The target was a helix-turn-helix protein from Chitinophagaceae.

Target sequence: MNALQEEEILKEFGKKLQKLRKAKKLSIRNFAYAAELSVSYVQKLEAGLSNPSYTTLLKIIDTLSVDLNHFASEF

Starting antibody Fv, numbered sequentially along each chain: VH: EVKLLESGGGLVKPGGSLKLSCTASGIIIFVNSISWVRQIPEKRLEWVASISSDGDTFYPDSVAGRFTISRDNVRNILYLQMSSLRSEDTALYYCARLRPPGYWGQGTLVTVSS VL: DIVMTQAAFSNPVTLGTSASISCRSTKSLLGSDGITYLYWYLQKPGQSPQLLIYQASERNSGVPNRFSSSGSGTDFTLRISRVEAEDVGVYYCAQELENRVTFGGGTKLEIK

This is the structural model for those sequences.
Amino acid sequence: MNALQEEEILKEFGKKLQKLRKAKKLSIRNFAYAAELSVSYVQKLEAGLSNPSYTTLLKIIDTLSVDLNHFASEF
Amino acid sequence: EVKLLESGGGLVKPGGSLKLSCTASGIIIFVNSISWVRQIPEKRLEWVASISSDGDTFYPDSVAGRFTISRDNVRNILYLQMSSLRSEDTALYYCARLRPPGYWGQGTLVTVSS
Amino acid sequence: DIVMTQAAFSNPVTLGTSASISCRSTKSLLGSDGITYLYWYLQKPGQSPQLLIYQASERNSGVPNRFSSSGSGTDFTLRISRVEAEDVGVYYCAQELENRVTFGGGTKLEIK
């Protein structure tokens, strides 16, 4: 996977994360609280500026009540 | 579907010990803040322990030093080790994720009586 | 520790009318992060508690918009417009400031 492909994947993850968060009517602050993540880290994730660890992904899916395939289905 | 199922409740004499378990499916205990909350029948709720995703533990003064929350991340089980039990510890004990979206088990009854 | 105070009973309400449940804390629940750590739970008869409202005013997923919460600092109100039979139960406020949790004594909603 080259750097441009990784950047595109992370941007799409960030867009999906933001869409799901907003569908649950969670502000960035409320989502960060619920998922036990920092606000700044959530902002970076949604902007596609950070590659989440597996444990971060688990926090996200548990908080949003989705499974991991939801993030993979539109790449 | 998220499911939290408590077990290990029962009758115990004052001064005794008991270990409660909470088995979880559809949610991963290791990455969540999970709590134990007790309810005296038809009475108020009382928080008794929490463990954060980072493993930090928190207790109210009423149980500090007597109760220990812990987890088995491989088996996805939360524990509450209770010692030096008193009659006022008699309650229905819930395992719960208190933060949104919020999940509670059905509870396990602990009775502390002579 | 922060004490959460509720009246044990609401005034009985007629189905389809509004109800209000009050909660007071002994200390401001506004955290240094600007979040108010006030929560509302409902325990229906024979059921475990369920989360209704978090962070003072935010409805949990799946909670109808006829439930709302207002207030600031130390005084909070849960309002239920158009009360339905399924709303019967005990409503608990709770605080989670500084990773410590205290619940109010609960307010039983009664329908005439």

All structures and effects on binding came from computation, and none was measured.

## Candidate 1: heavy-chain 99 and 100

Heavy-chain Arg99 to Tyr and Pro100 to Met were modeled together, and appeared to impair binding. In the starting design, the first incumbent, these CDR-H3 residues lay against target Tyr33. Arg99 also hydrogen-bonded to its backbone and touched target Glu36, while Pro100 touched target Ala34. The candidate could not be placed reliably on the target. Losing arginine's bond or proline's rigidity might explain this, but neither was tested alone.

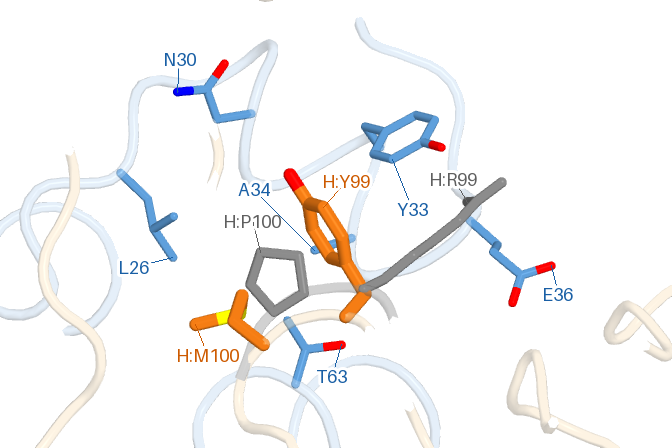
Heavy-chain Arg99 to Tyr and Pro100 to Met, with old side chains gray, new ones orange, and target residues including Tyr33, Ala34 and Glu36 blue. Each close-up shows one of several predicted models, with close polar atoms joined by dashes; a bond that most other predictions lack is treated as absent in the text.

## Candidate 2: heavy-chain 97

With heavy-chain Arg97 to Asn, predicted binding went down. This CDR-H3 arginine had hydrogen-bonded to target Thr63 and the backbone of target Ala34. Asparagine can also donate hydrogen bonds, but was probably too short to span those sites, and no dependable binding position emerged.

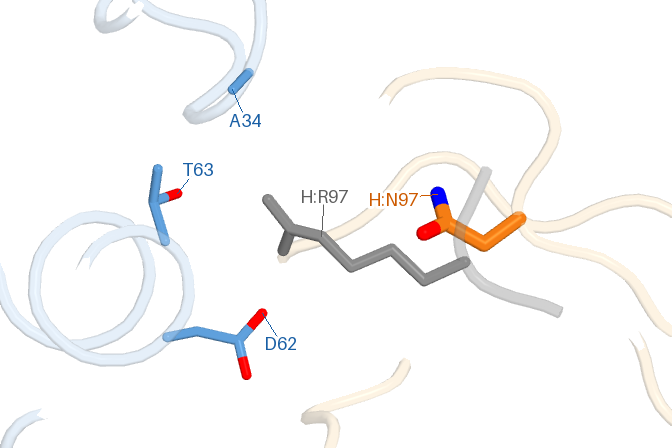
Heavy-chain Arg97 to Asn, with target Ala34, Asp62 and Thr63.

## Candidate 3: light-chain 35

For the light-chain Ile35 to Thr variant, computed affinity held roughly steady. The CDR-L1 isoleucine had rested against target Arg29, which the smaller threonine only grazed. That packing apparently contributed little, and the incumbent stayed.

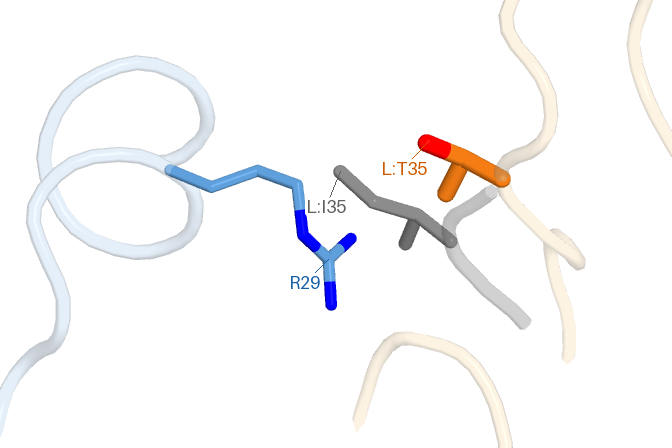
Light-chain Ile35 to Thr, with target Arg29.

## Candidate 4: heavy-chain 30 and light-chain 98

The bottom line on heavy-chain Phe30 to Leu with light-chain Glu98 to Gly was little change in predicted binding. Phe30, in CDR-H1, had merely brushed target Thr55, and Leu30 made no lasting contact. Light-chain 98, in CDR-L3, stayed clear of the target in both forms. Contacts elsewhere were traded without net benefit, and neither substitution was kept.

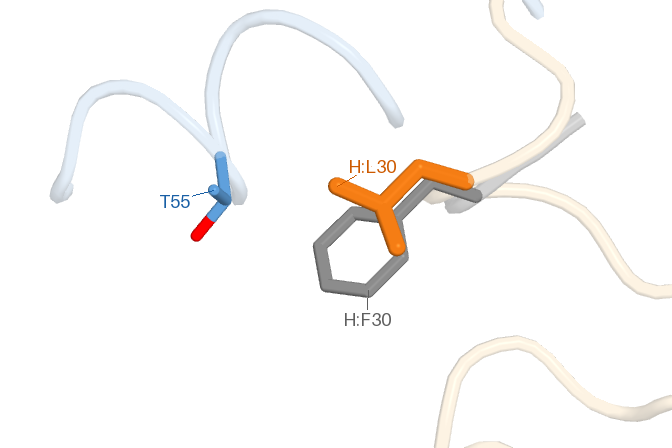
Heavy-chain Phe30 to Leu, with target Thr55.

## Candidate 5: light-chain 37 and 58

Modeling light-chain Tyr37 to Phe with Glu58 to Pro suggested essentially unchanged binding. In CDR-L1, phenylalanine packed against target Tyr33 as tyrosine had, implying that the hydroxyl was dispensable. In CDR-L2, proline exchanged glutamate's packing on target Asn30 for glancing contact with it and target Lys25. The incumbent remained.

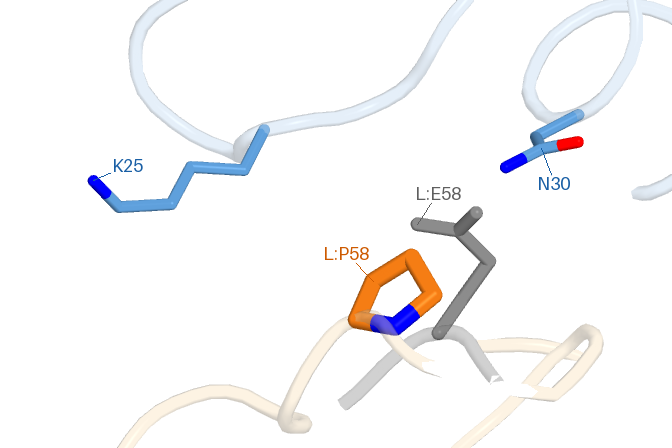
Light-chain Glu58 to Pro, with target Lys25 and Asn30.

## Candidate 6: heavy-chain 97 and light-chain 33

The variant carrying heavy-chain Arg97 to Val and light-chain Asp33 to Thr lost predicted affinity. Its placement on the target was uncertain. Valine could not reproduce arginine's hydrogen bonds, whereas Asp33, in CDR-L1, had bonded to target Arg29 through its backbone, which threonine retains. Given candidate 2, losing Arg97 was the likelier cause.

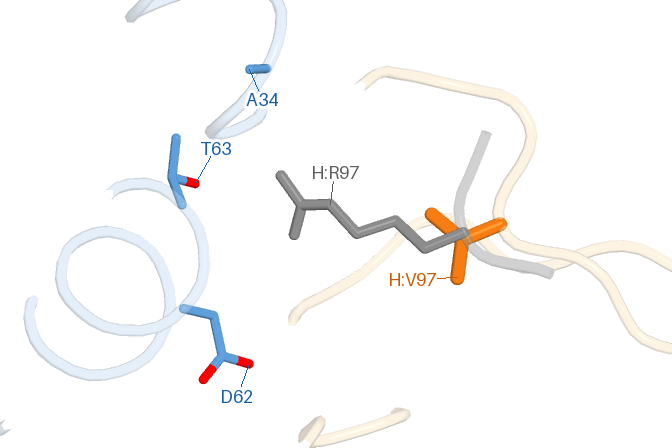
Heavy-chain Arg97 to Val, with target Ala34, Asp62 and Thr63.

## Candidate 7: light-chain 35

Light-chain Ile35 to Arg was modeled next, and appeared to enhance binding greatly. Arginine kept the packing on target Arg29, hydrogen-bonded to its backbone and reached target Tyr33. Although this brought positive charges close together, the added contacts presumably outweighed the repulsion. Threonine had offered a hydrogen-bond donor without the reach. This candidate became the incumbent.

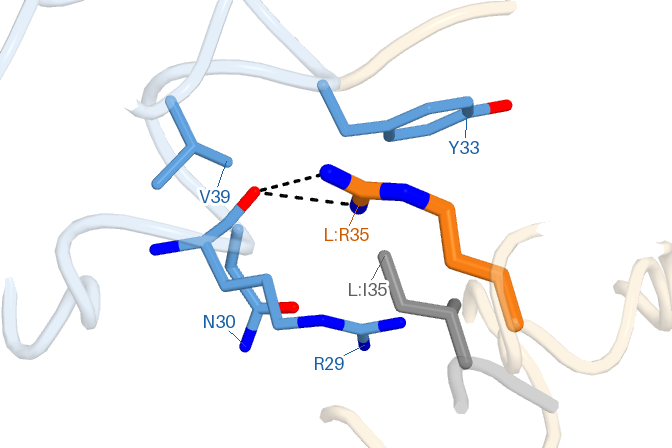
Light-chain Ile35 to Arg, with target Arg29, Asn30, Tyr33 and Val39.

## Candidate 8: heavy-chain 27 and 31

With heavy-chain Ile27 to Asn and Val31 to Ile, predicted binding went up. Ile27 had lain against target Asp62; the polar asparagine instead met the target loop of Ser65, Val66 and Asp67, hydrogen-bonding to the Val66 backbone. Ile31 covered target Thr55, Leu58 and Lys59 as valine had, with slightly more hydrocarbon.

CDR-H1 also shifted: heavy-chain Ile29 took over Ile28's packing on target Leu58 and backbone bond to target Asp62, and reached target Ile61. The credit could not be divided, and both substitutions were carried forward.

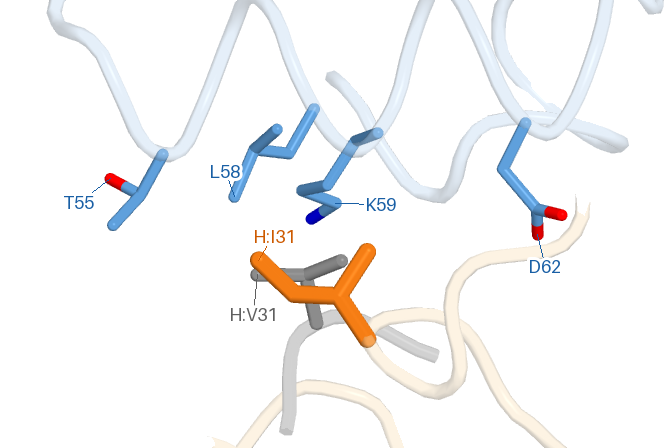
Heavy-chain Val31 to Ile, with target Thr55, Leu58, Lys59 and Asp62.

## Candidate 9: heavy-chain 29 and 53

For the variant with heavy-chain Ile29 to Leu and Ser53 to Asp, expected affinity stayed about level. Leucine preserved isoleucine's contacts with target Leu58, Ile61 and Asp62. In CDR-H2, serine had hydrogen-bonded to target Glu36 and Lys59. Aspartate formed a salt bridge with the lysine but sat near the negative glutamate, so attraction and repulsion may have canceled. The incumbent stood.

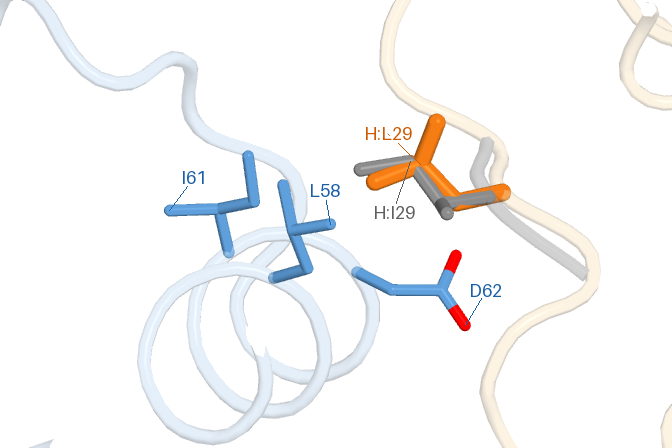
Heavy-chain Ile29 to Leu, with target Leu58, Ile61 and Asp62.

## Candidate 10: heavy-chain 31 and light-chain 35

Reverting heavy-chain Ile31 to Val and light-chain Arg35 to Ile came down to poorer predicted binding. Valine lost touch with target Thr55. Isoleucine gave up the hydrogen bond and packing at target Arg29 and only skimmed target Tyr33. Candidate 7 pointed to the arginine as a likely major part of the loss.

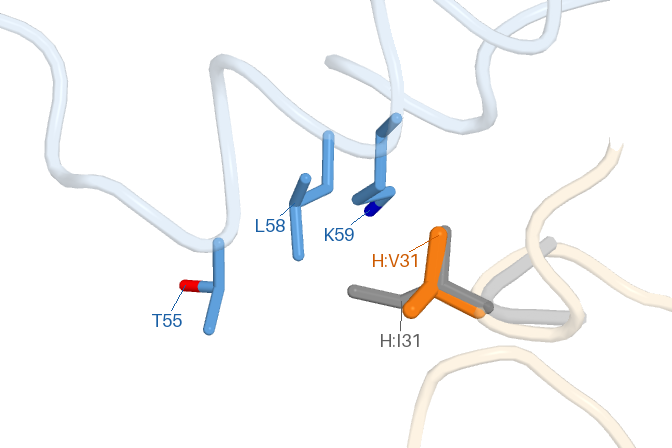
Heavy-chain Ile31 to Val, with target Thr55, Leu58 and Lys59.

## Candidate 11: heavy-chain 31, light-chain 35 and 58

Modeling heavy-chain Ile31 to Thr with light-chain Arg35 to Thr and Glu58 to Ala suggested weaker binding. Thr31 retained only target Leu58, Thr35 scarcely reached target Arg29, and Ala58 lost glutamate's hydrogen bond to target Asn30. Each shorter side chain thinned the interface, so none could be singled out.

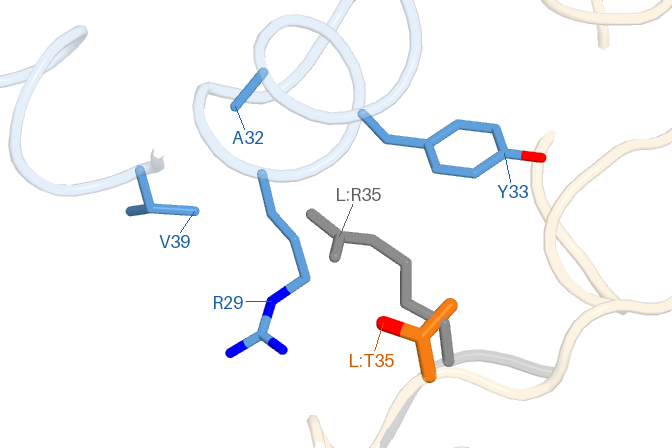
Light-chain Arg35 to Thr, with target Arg29, Ala32, Tyr33 and Val39.

## Candidate 12: heavy-chain 34, 53 and 103

The variant combining heavy-chain Ile34 to Met, Ser53 to Thr and Tyr103 to Arg gained predicted affinity. Position 34, in CDR-H1, made no stable target contact either way, and Thr53 touched target Glu36 and Lys59 more lightly than serine had. In CDR-H3, Tyr103 had hydrogen-bonded to target Asp62 in the incumbent. Arginine formed a salt bridge with that aspartate and hydrogen-bonded to its backbone and to target Ser65. This charge pairing was the most plausible source of the gain, though never isolated. All three substitutions entered the incumbent.

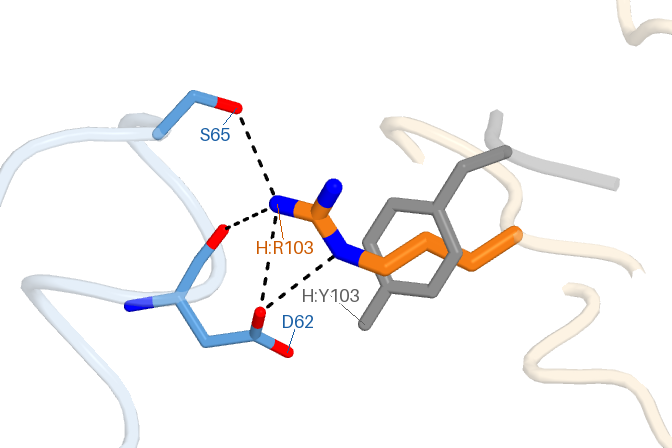
Heavy-chain Tyr103 to Arg, with target Asp62 and Ser65.

## Candidate 13: heavy-chain 101

Heavy-chain Pro101 to Ile, as modeled, appeared to impair binding severely. Proline had sat against target Thr63, whereas isoleucine made only faint contact with target Leu26, Thr63 and Ser65. Proline's ring restricts the backbone, so it may also have held CDR-H3 in shape for the nearby arginines.

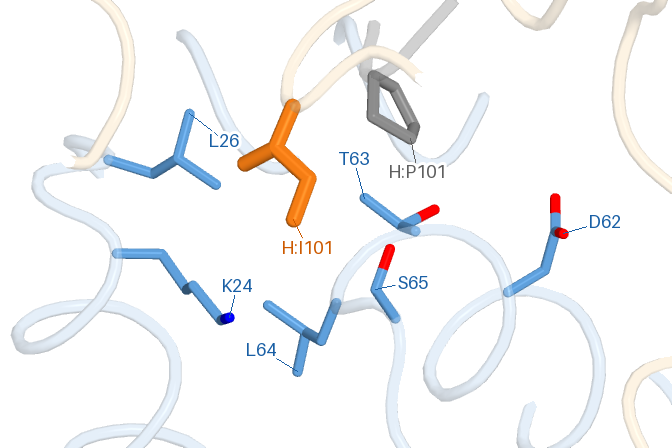
Heavy-chain Pro101 to Ile, with target residues including Leu26, Thr63 and Ser65.

## Candidate 14: heavy-chain 28 and light-chain 39

With heavy-chain Ile28 to Ala and light-chain Tyr39 to Gly, computed binding rose. Alanine lost most of isoleucine's contact with target Asp62, and glycine, in CDR-L1, removed a hydrogen bond to target Tyr33. Those losses did not explain the gain. Heavy-chain Asn27, however, recovered packing on target Val66 and Asp67 that had lapsed in candidate 12, and bonded to the backbone of target Ser65. Less bulk may have let CDR-H1 settle. Both substitutions were kept.

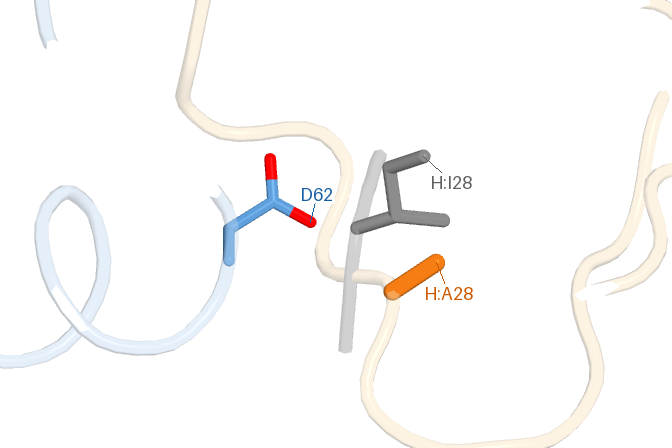
Heavy-chain Ile28 to Ala, with target Asp62 and the old binder laid onto the new pose.

## Candidate 15: heavy-chain 97

For the heavy-chain Arg97 to Ile variant, predicted affinity declined sharply. In the incumbent, arginine had a salt bridge to target Asp62 alongside its bonds to target Ala34 and Thr63. Isoleucine held no contact with the target, and heavy-chain Asn27 left the target loop. As with asparagine and valine, the missing length and charge probably mattered.

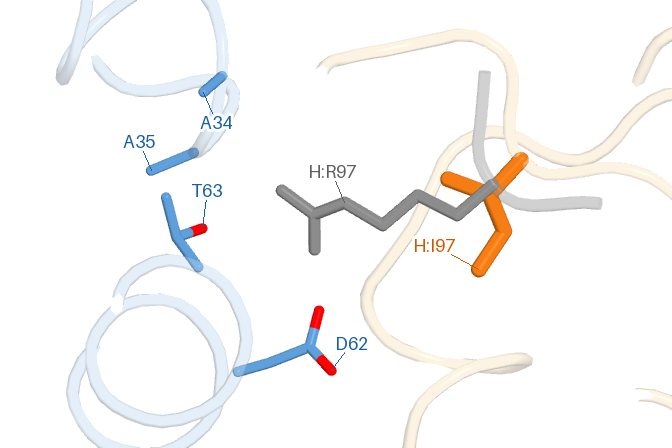
Heavy-chain Arg97 to Ile, with target Ala34, Ala35, Asp62 and Thr63.

## What the predictions favored

Candidate 14 was the best overall, with a confidently modeled interface and far better predicted binding than the start.

Its sequence: VH: EVKLLESGGGLVKPGGSLKLSCTASGNAIFINSMSWVRQIPEKRLEWVASISTDGDTFYPDSVAGRFTISRDNVRNILYLQMSSLRSEDTALYYCARLRPPGRWGQGTLVTVSS VL: DIVMTQAAFSNPVTLGTSASISCRSTKSLLGSDGRTYLGWYLQKPGQSPQLLIYQASERNSGVPNRFSSSGSGTDFTLRISRVEAEDVGVYYCAQELENRVTFGGGTKLEIK

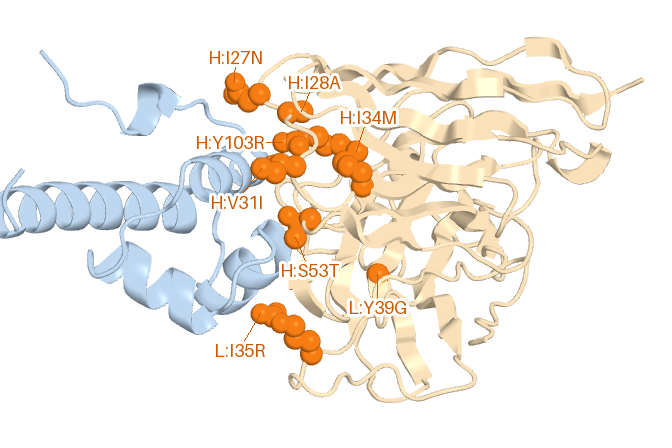
The final complex, with the target pale blue, the binder pale orange and side chains differing from the start as orange spheres.

The predictions favored long, positive hydrogen-bond donors: arginine at heavy-chain 97 for target Ala34, Asp62 and Thr63, at light-chain 35 for target Arg29 and Tyr33, and probably at heavy-chain 103 for target Asp62 and Ser65. With less certainty, they favored aliphatic side chains at heavy-chain 29 and 31 around target Leu58, and a small polar one at heavy-chain 27 against the target loop. Target Tyr33 was well served by an aromatic ring at light-chain 37 and by heavy-chain Arg99 and Pro100.

An acid at heavy-chain 53, beside target Glu36, brought no evident benefit. The changes to avoid, by these predictions, were shortening heavy-chain Arg97 or light-chain Arg35, replacing heavy-chain Pro101, and exchanging heavy-chain Arg99 and Pro100 together.